Scientist: A loop tyrosine, right beside a lysine, stands out on our target, the co-chaperonin GroES from Listeria monocytogenes serotype 4b.

The target sequence is: MLKPLGDRVVIEVLEAEEKTASGIVLPDSAKEKPQSGKIVAVGSGRVLDNGTKEPLEVAEGDTVIFAKYSGTEVTYEGTDYLILRESDILAITK

The starting antibody Fv is: VH: EVQLVQSGAEVKKPGESLKISCKGSGYSSTKLYIGWVRQMPGKGLEWMGIISIESSRARYSPSFQGQVTISADKSITTAYLQWSSLKASDTAMYYCARANIAFYFFRTKLWGQGTLVTVSS VL: DIVMTQTPLSSPVTLGQPASISCRSSQSLLDDDGVNELSWLQQRPGQPPRLLIYEASRRASGVPDRFSGSGAGTDFTLKISRVEAEDVGVYYCMQTLEDPVTFGGGTKVEIK

Computed backbone of the complex, before any changes:
Amino acid sequence: MLKPLGDRVVIEVLEAEEKTASGIVLPDSAKEKPQSGKIVAVGSGRVLDNGTKEPLEVAEGDTVIFAKYSGTEVTYEGTDYLILRESDILAITK
Amino acid sequence: EVQLVQSGAEVKKPGESLKISCKGSGYSSTKLYIGWVRQMPGKGLEWMGIISIESSRARYSPSFQGQVTISADKSITTAYLQWSSLKASDTAMYYCARANIAFYFFRTKLWGQGTLVTVSS
Amino acid sequence: DIVMTQTPLSSPVTLGQPASISCRSSQSLLDDDGVNELSWLQQRPGQPPRLLIYEASRRASGVPDRFSGSGAGTDFTLKISRVEAEDVGVYYCMQTLEDPVTFGGGTKVEIK
Repeated sequence: MLKPLGDRVVIEVLEAEEKTASGIVLPDSAKEKPQSGKIVAVGSGRVLDNGTKEPLEVAEGDTVIFAKYSGTEVTYEGTDYLILRESDILAITK
Repeated sequence: EVQLVQSGAEVKKPGESLKISCKGSGYSSTKLYIGWVRQMPGKGLEWMGIISIESSRARYSPSFQGQVTISADKSITTAYLQWSSLKASDTAMYYCARANIAFYFFRTKLWGQGTLVTVSS
Repeated sequence: DIVMTQTPLSSPVTLGQPASISCRSSQSLLDDDGVNELSWLQQRPGQPPRLLIYEASRRASGVPDRFSGSGAGTDFTLKISRVEAEDVGVYYCMQTLEDPVTFGGGTKVEIK
């Protein structure tokens, strides 16, 4: 299990959905809207100047929209994840 | 360690069918996108298309639409590239590559070793 | 389609000297987020392509710092500060802004 540090989160990216008569298709290009994903792990929070931790606003299980080109791709135990900072997350959905 | 392992070299005659494969070895998830790239002898790289292993949904470069079929078998984490009737002009090296999970195109460090297809009579 | 034009076609270089490869696109590669969707690939003889640079200037992991990318919009450059024997091969620029993904014609780097 990946455990992100500080204000980082681990994301499993969701496939974009676009339905046709033949089913779901891939997005057209890199110009498409920001990506979405499911948070599978969260860090313990950012350490503030006074030594306390600021908890994250997102939690495991949240579906989020994040900025395209954000984060670092990592493969762990045969699964691809994206590691973001909380500031890369634009919104919680669902 | 994850790898893309392609099927072996093929020698074919014009008019024959062919299906070559690209297997994601070491993957525990079917959330995997595989792209195909052609390199004709002594030439540069050409993007052919991309497929989601999980959904089996494919997108083609316009130049290759209707010329090849890209498919997947998610039970074995494998993408395929297939011709119903090979032409001599299909002689080329064919690479598969993993697309980034956050971006659906080739900003990828992981490439298969290539499959050489030779079509001649 | 976005046309990618590379120059030179061949770049013979004395070992230890710099090399510079140019790539020009038929339209701007800058996306809505201010990111240039331009990558550089290296193909050593007999090997599959290898990602060197993405987003015009960011080095992929494991790529030596003698490789650097620069440029924006329609004009991009790959530089090798000190060419080593292992750098022999063909270098391609690649745009990922729009479908279809398109590549430059390649630049062969070789030791003279």

Colleague: Every structure and outcome here is a model's prediction, untested by experiment. HC and LC mark the antibody's heavy and light chains, numbered sequentially rather than by an antibody scheme. The starting design has no reliable placement on GroES.

Scientist: What does HC Y104W with LC L97E do?

Colleague: The predicted effect is neutral: this mutant fares as poorly as the start. Enlarging a ring in CDR-H3 while adding an acid to CDR-L3 leaves the placement uncertain, so there are no trustworthy contacts to interpret.

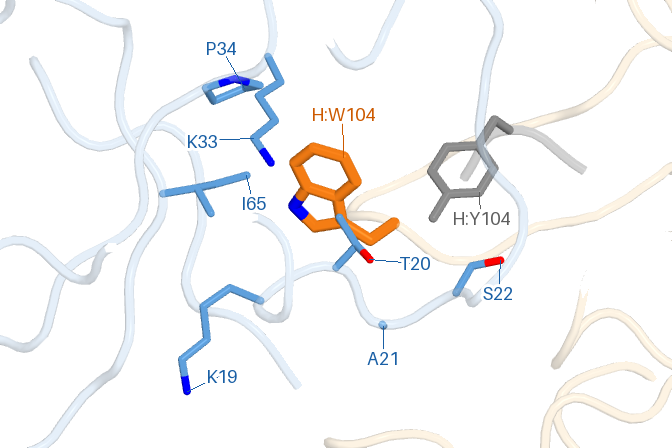
HC Y104W is shown near target K33, P34 and I65, with the old binder laid onto the new pose, the old side chain gray, the new one orange and target residues blue. Each close-up shows one of several predicted models, with close polar atoms joined by dashes; a bond that most other predictions lack is treated as absent in the text.

Scientist: And HC I101V, in CDR-H3?

Colleague: It is no more likely to bind, by the model. The branched side chain is a carbon smaller, and the antibody still finds no convincing position. The start remains the running best.

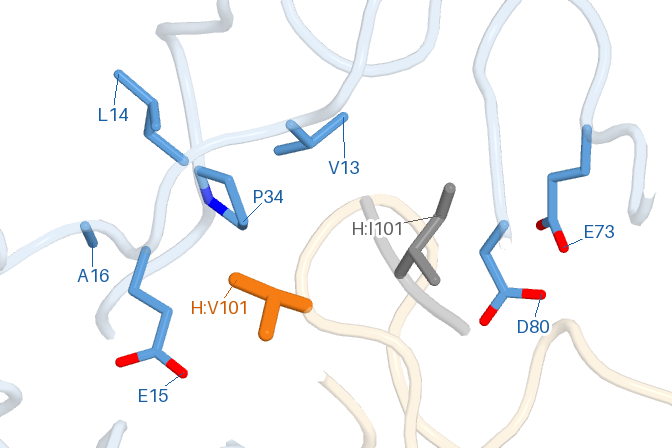
HC I101V is shown with target residues including E15, E73 and D80.

Scientist: How about LC E37L/L97Y?

Colleague: The predicted effect is positive, and this becomes the running best. A credible pose emerges, with LC L37 in CDR-L1 against target Y69, that loop tyrosine, and LC Y97 in CDR-L3 against target K31. Leucine plausibly suits an aromatic neighbor better than glutamate, whose charge is costly to bury, but the substitutions arrive together and neither can take the credit alone.

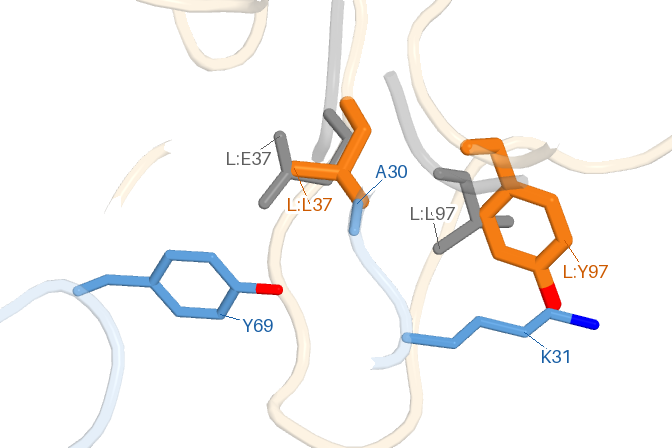
LC E37L/L97Y is shown with target A30, K31 and Y69.

Scientist: From there, what happens with HC R59V and LC Y97D?

Colleague: By the model, the mutant is about as likely to bind, so it is not kept. LC D97 stays against target K31, adding a salt bridge and a hydrogen bond from its backbone. In CDR-H2, HC R59 gives up its salt bridge to target D28, and the valine rests on target L26. Gain and loss may cancel, although the pose also shifts.

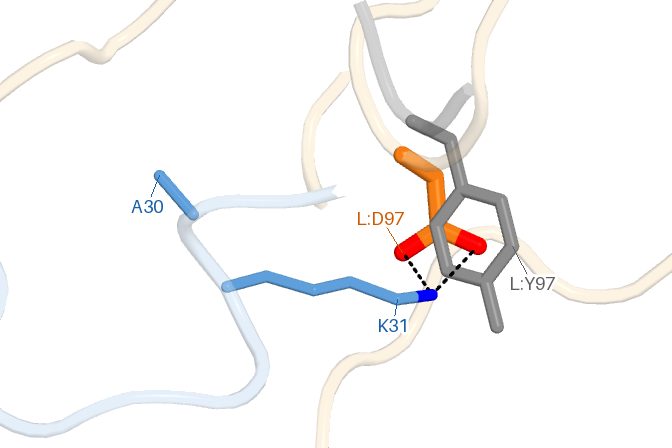
LC Y97D is shown beside target A30 and K31.

Scientist: What about HC N100T with LC Y97F?

Colleague: That mutant is less likely to bind, by the model, and its placement becomes unreliable. In the running best, HC N100 in CDR-H3 hydrogen-bonds to target E73, while LC Y97 lies against target K31. Threonine has a shorter polar reach and phenylalanine lacks the hydroxyl; either change could be responsible.

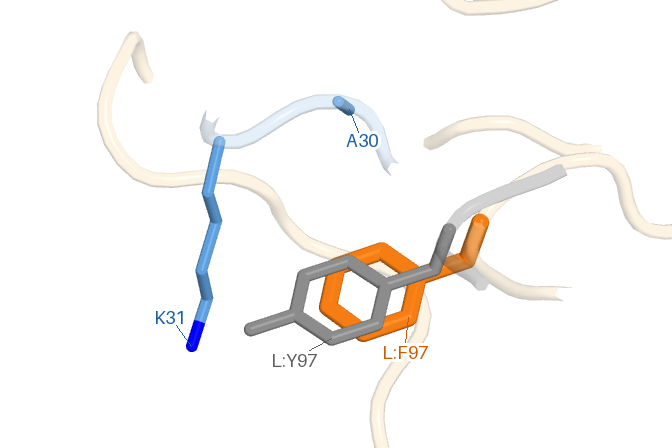
LC Y97F is shown beside target A30 and K31.

Scientist: How does HC K31N fare, in CDR-H1?

Colleague: The prediction hardly moves, and the lysine stays. HC K31 leans on target E12, whereas the asparagine hydrogen-bonds to the backbone of target V13. Elsewhere, HC R57 gains a salt bridge to target E18, while HC S28 loses its bonds to the backbone of target E77 and G78. It looks like an even exchange.

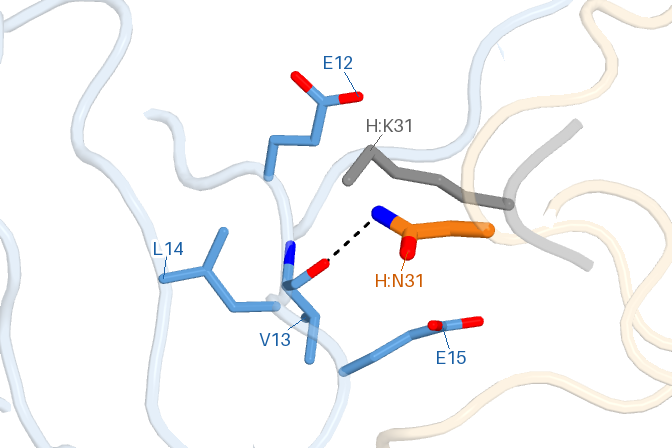
HC K31N is shown with target E12, V13, L14 and E15.

Scientist: And HC G26Q together with LC V35F?

Colleague: Here the predicted effect is negative, with no dependable pose left. Beforehand, HC G26 in CDR-H1 just grazes target G78, and LC V35 in CDR-L1 sits against target Y69. Phenylalanine might crowd that tyrosine, or the HC loop might need glycine's backbone freedom. The pair does not separate these possibilities.

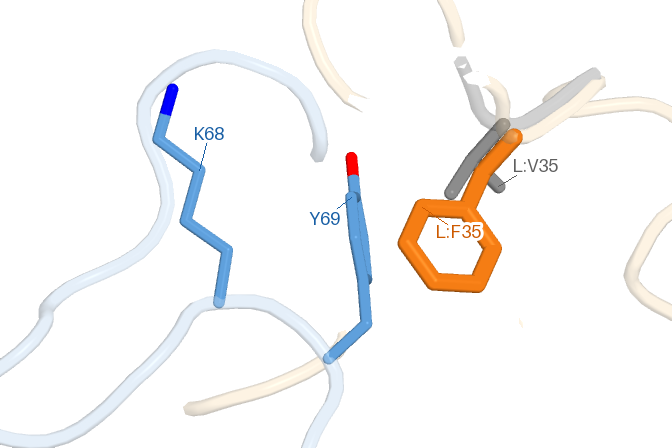
LC V35F is shown with target K68 and Y69.

Scientist: What comes of HC A58L, in CDR-H2?

Colleague: It is more likely to bind, by the model, and is carried forward. The alanine only brushes target L26, but the leucine makes a backbone-to-backbone hydrogen bond with it. Alanine has the same backbone groups, so the larger side chain probably acts by changing how the loop sits. Nearby, HC S55 gains a hydrogen bond to target E15, and HC R57 and R59 form salt bridges with target E15 and E18, respectively. Some contacts go, including the bond from HC R107 to the backbone of target Y69.

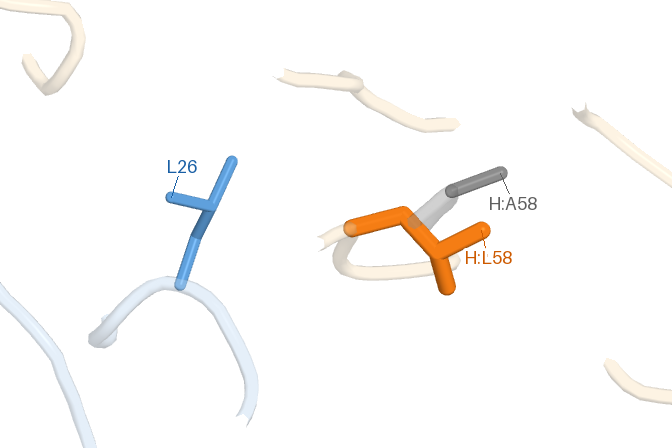
HC A58L is shown beside target L26.

Scientist: What does HC I101V/Y104L do in this background?

Colleague: Its predicted effect is roughly neutral, leaving the running best unchanged. HC I101 lies against target E73 and D80, with its backbone bonded to E73; the valine merely skims target L14 and L26. Meanwhile, HC L104 fits more closely against target S29 than the tyrosine does, which may help compensate.

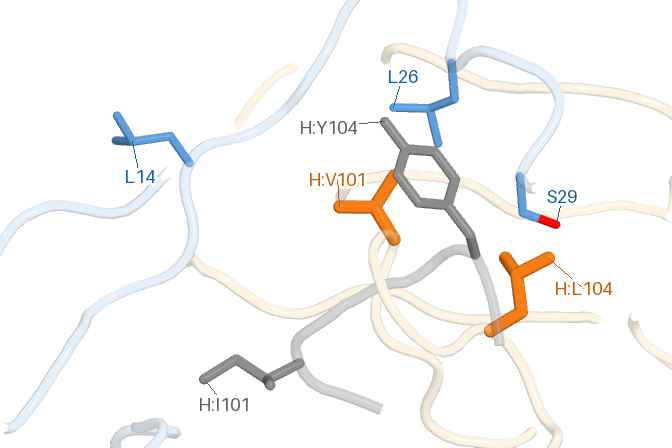
HC I101V/Y104L is shown with target L14, L26 and S29, the old binder laid onto the new pose.

Scientist: And HC E54N/F106E?

Colleague: The modelled likelihood of binding is much the same, and neither substitution is kept. Neither original residue has a consistent target contact, and the replacements make only glancing ones, HC N54 with target E15 and HC E106 with target Y69. The pose shifts, but these positions seem peripheral in this design.

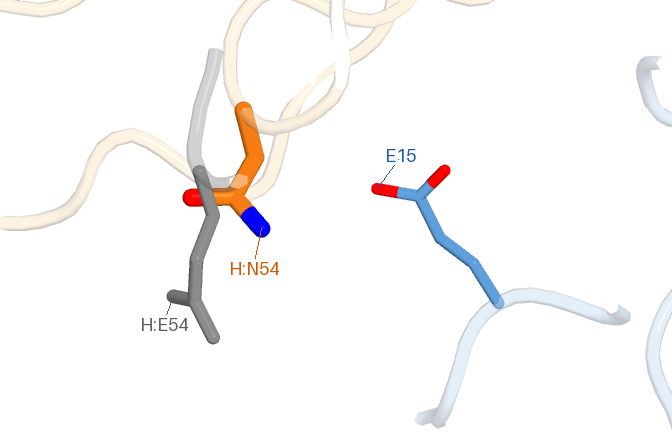
HC E54N is shown near target E15.

Scientist: What about HC R98K/N100D, in CDR-H3?

Colleague: The predicted effect is positive, giving a new running best. HC K98 preserves the arginine's salt bridges to target E73 and D80. HC N100 has only slight contact with target E73 by now, and the aspartate puts a negative charge near that acid, which is normally unfavorable. These local contacts do not explain the gain. It may come from farther along the loop, where HC F103 now meets target S29, HC Y104 bonds to the backbone of target Y69, and HC F106 settles against that tyrosine.

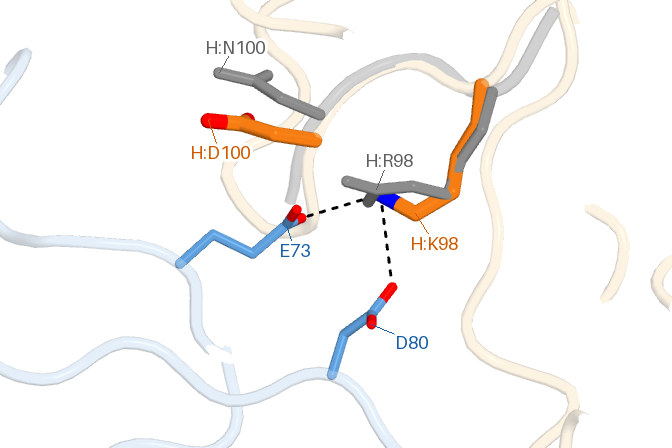
HC R98K/N100D is shown with target E73 and D80.

Scientist: How does HC S55W turn out?

Colleague: By the model, it is less likely to bind, so the serine stays. Both residues hydrogen-bond to target E15, but with tryptophan present, HC S52 loses its contacts with target E15 and L26, and HC R57 comes away from target V25. The bulky ring may disturb its CDR-H2 neighbors more than gains in CDR-H1 can repay.

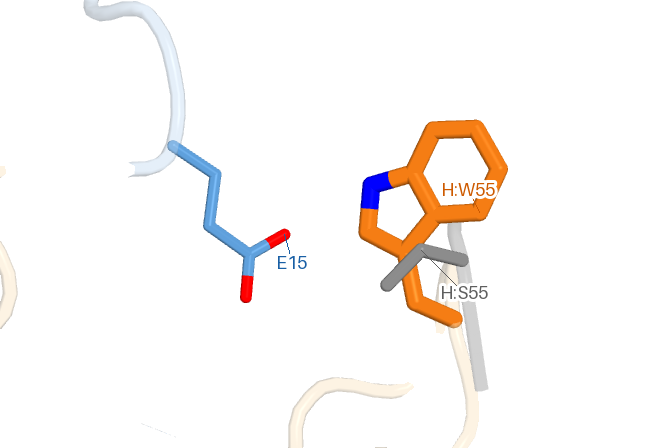
HC S55W is shown beside target E15.

Scientist: And HC F103W?

Colleague: There is little predicted change, and the running best stands. The phenylalanine already covers target L26, P27 and S29. Tryptophan also reaches target E15 and A16 and bonds to the backbone of P27. However, the bonds from HC A102 to target Q35 and from HC Y104 to target Y69 disappear, perhaps offsetting the wider contact.

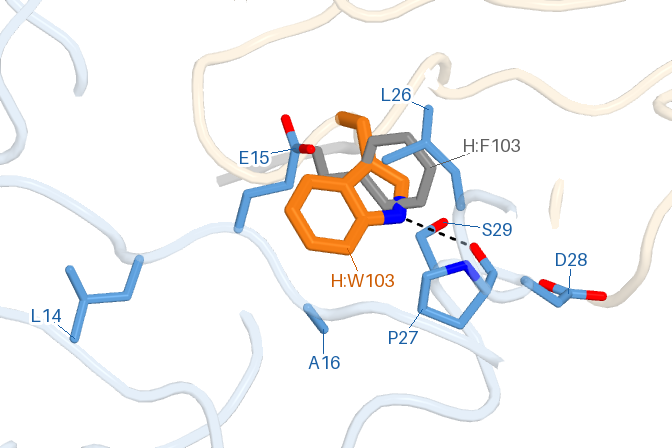
HC F103W is shown with target residues including E15, A16, L26, P27 and S29.

Scientist: What happens with HC Y33H, in CDR-H1?

Colleague: The predicted effect is negative. The tyrosine rests against target E15 and L26; histidine keeps the L26 contact and hydrogen-bonds to E15. The cost may lie in CDR-H3, where HC I101 loses its backbone bond to target E73 and HC F103 leaves target L26 while gaining contact with Y69 and S70.

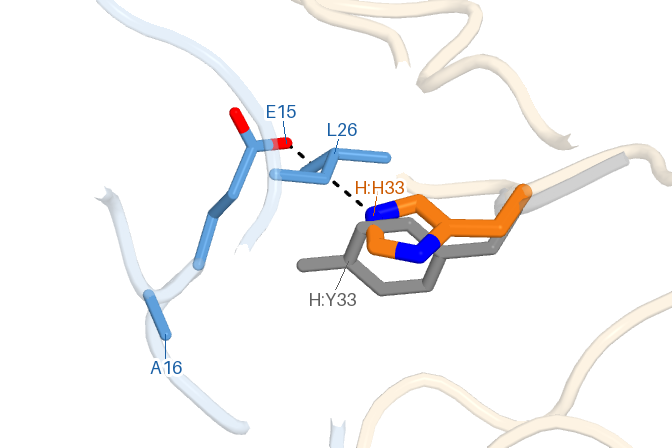
HC Y33H is shown with target E15, A16 and L26.

Scientist: Which design is best overall?

Colleague: The one carrying HC A58L/R98K/N100D and LC E37L/L97Y. By the model, it is far more likely to bind than the start, though confidence in its interface is only moderate.

Its sequence is: VH: EVQLVQSGAEVKKPGESLKISCKGSGYSSTKLYIGWVRQMPGKGLEWMGIISIESSRLRYSPSFQGQVTISADKSITTAYLQWSSLKASDTAMYYCAKADIAFYFFRTKLWGQGTLVTVSS VL: DIVMTQTPLSSPVTLGQPASISCRSSQSLLDDDGVNLLSWLQQRPGQPPRLLIYEASRRASGVPDRFSGSGAGTDFTLKISRVEAEDVGVYYCMQTYEDPVTFGGGTKVEIK

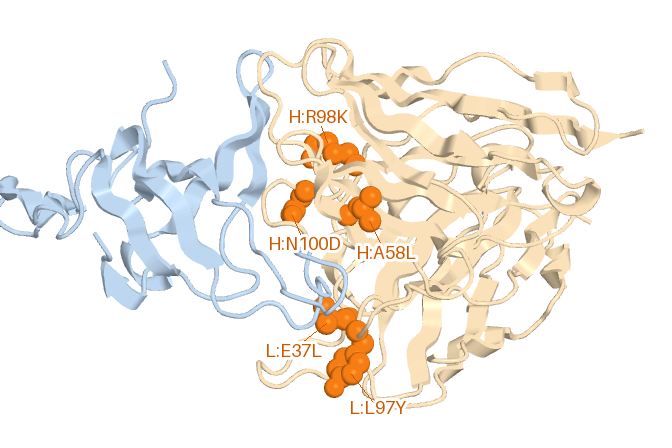
The whole final complex is shown with the target pale blue, the binder pale orange and the side chains that differ from the start as orange spheres.

Scientist: So what does this target want from a binder?

Colleague: The predictions favor surrounding target Y69 with modest aliphatic side chains, LC V35 and L37, and aromatic ones, HC Y104 and F106. Around target L26, they favor the rings of HC Y33 and F103, plus backbone pairing from HC L58.

Charges are mostly matched. HC K98 meets target E73 and D80, HC R57 and R59 serve target E15, E17 and E18, and the small polar HC S52 and S55 bond to target E15. The acids LC D33 and E98 pair with target K68 and K31. HC D100 is an exception, retained only as part of a pair.

The predictions argue against tryptophan at HC 55, histidine at HC 33, and the combinations HC N100T with LC Y97F and HC G26Q with LC V35F. They also favor judging a substitution across the whole interface, since a new bond at one position often comes with a loss at another.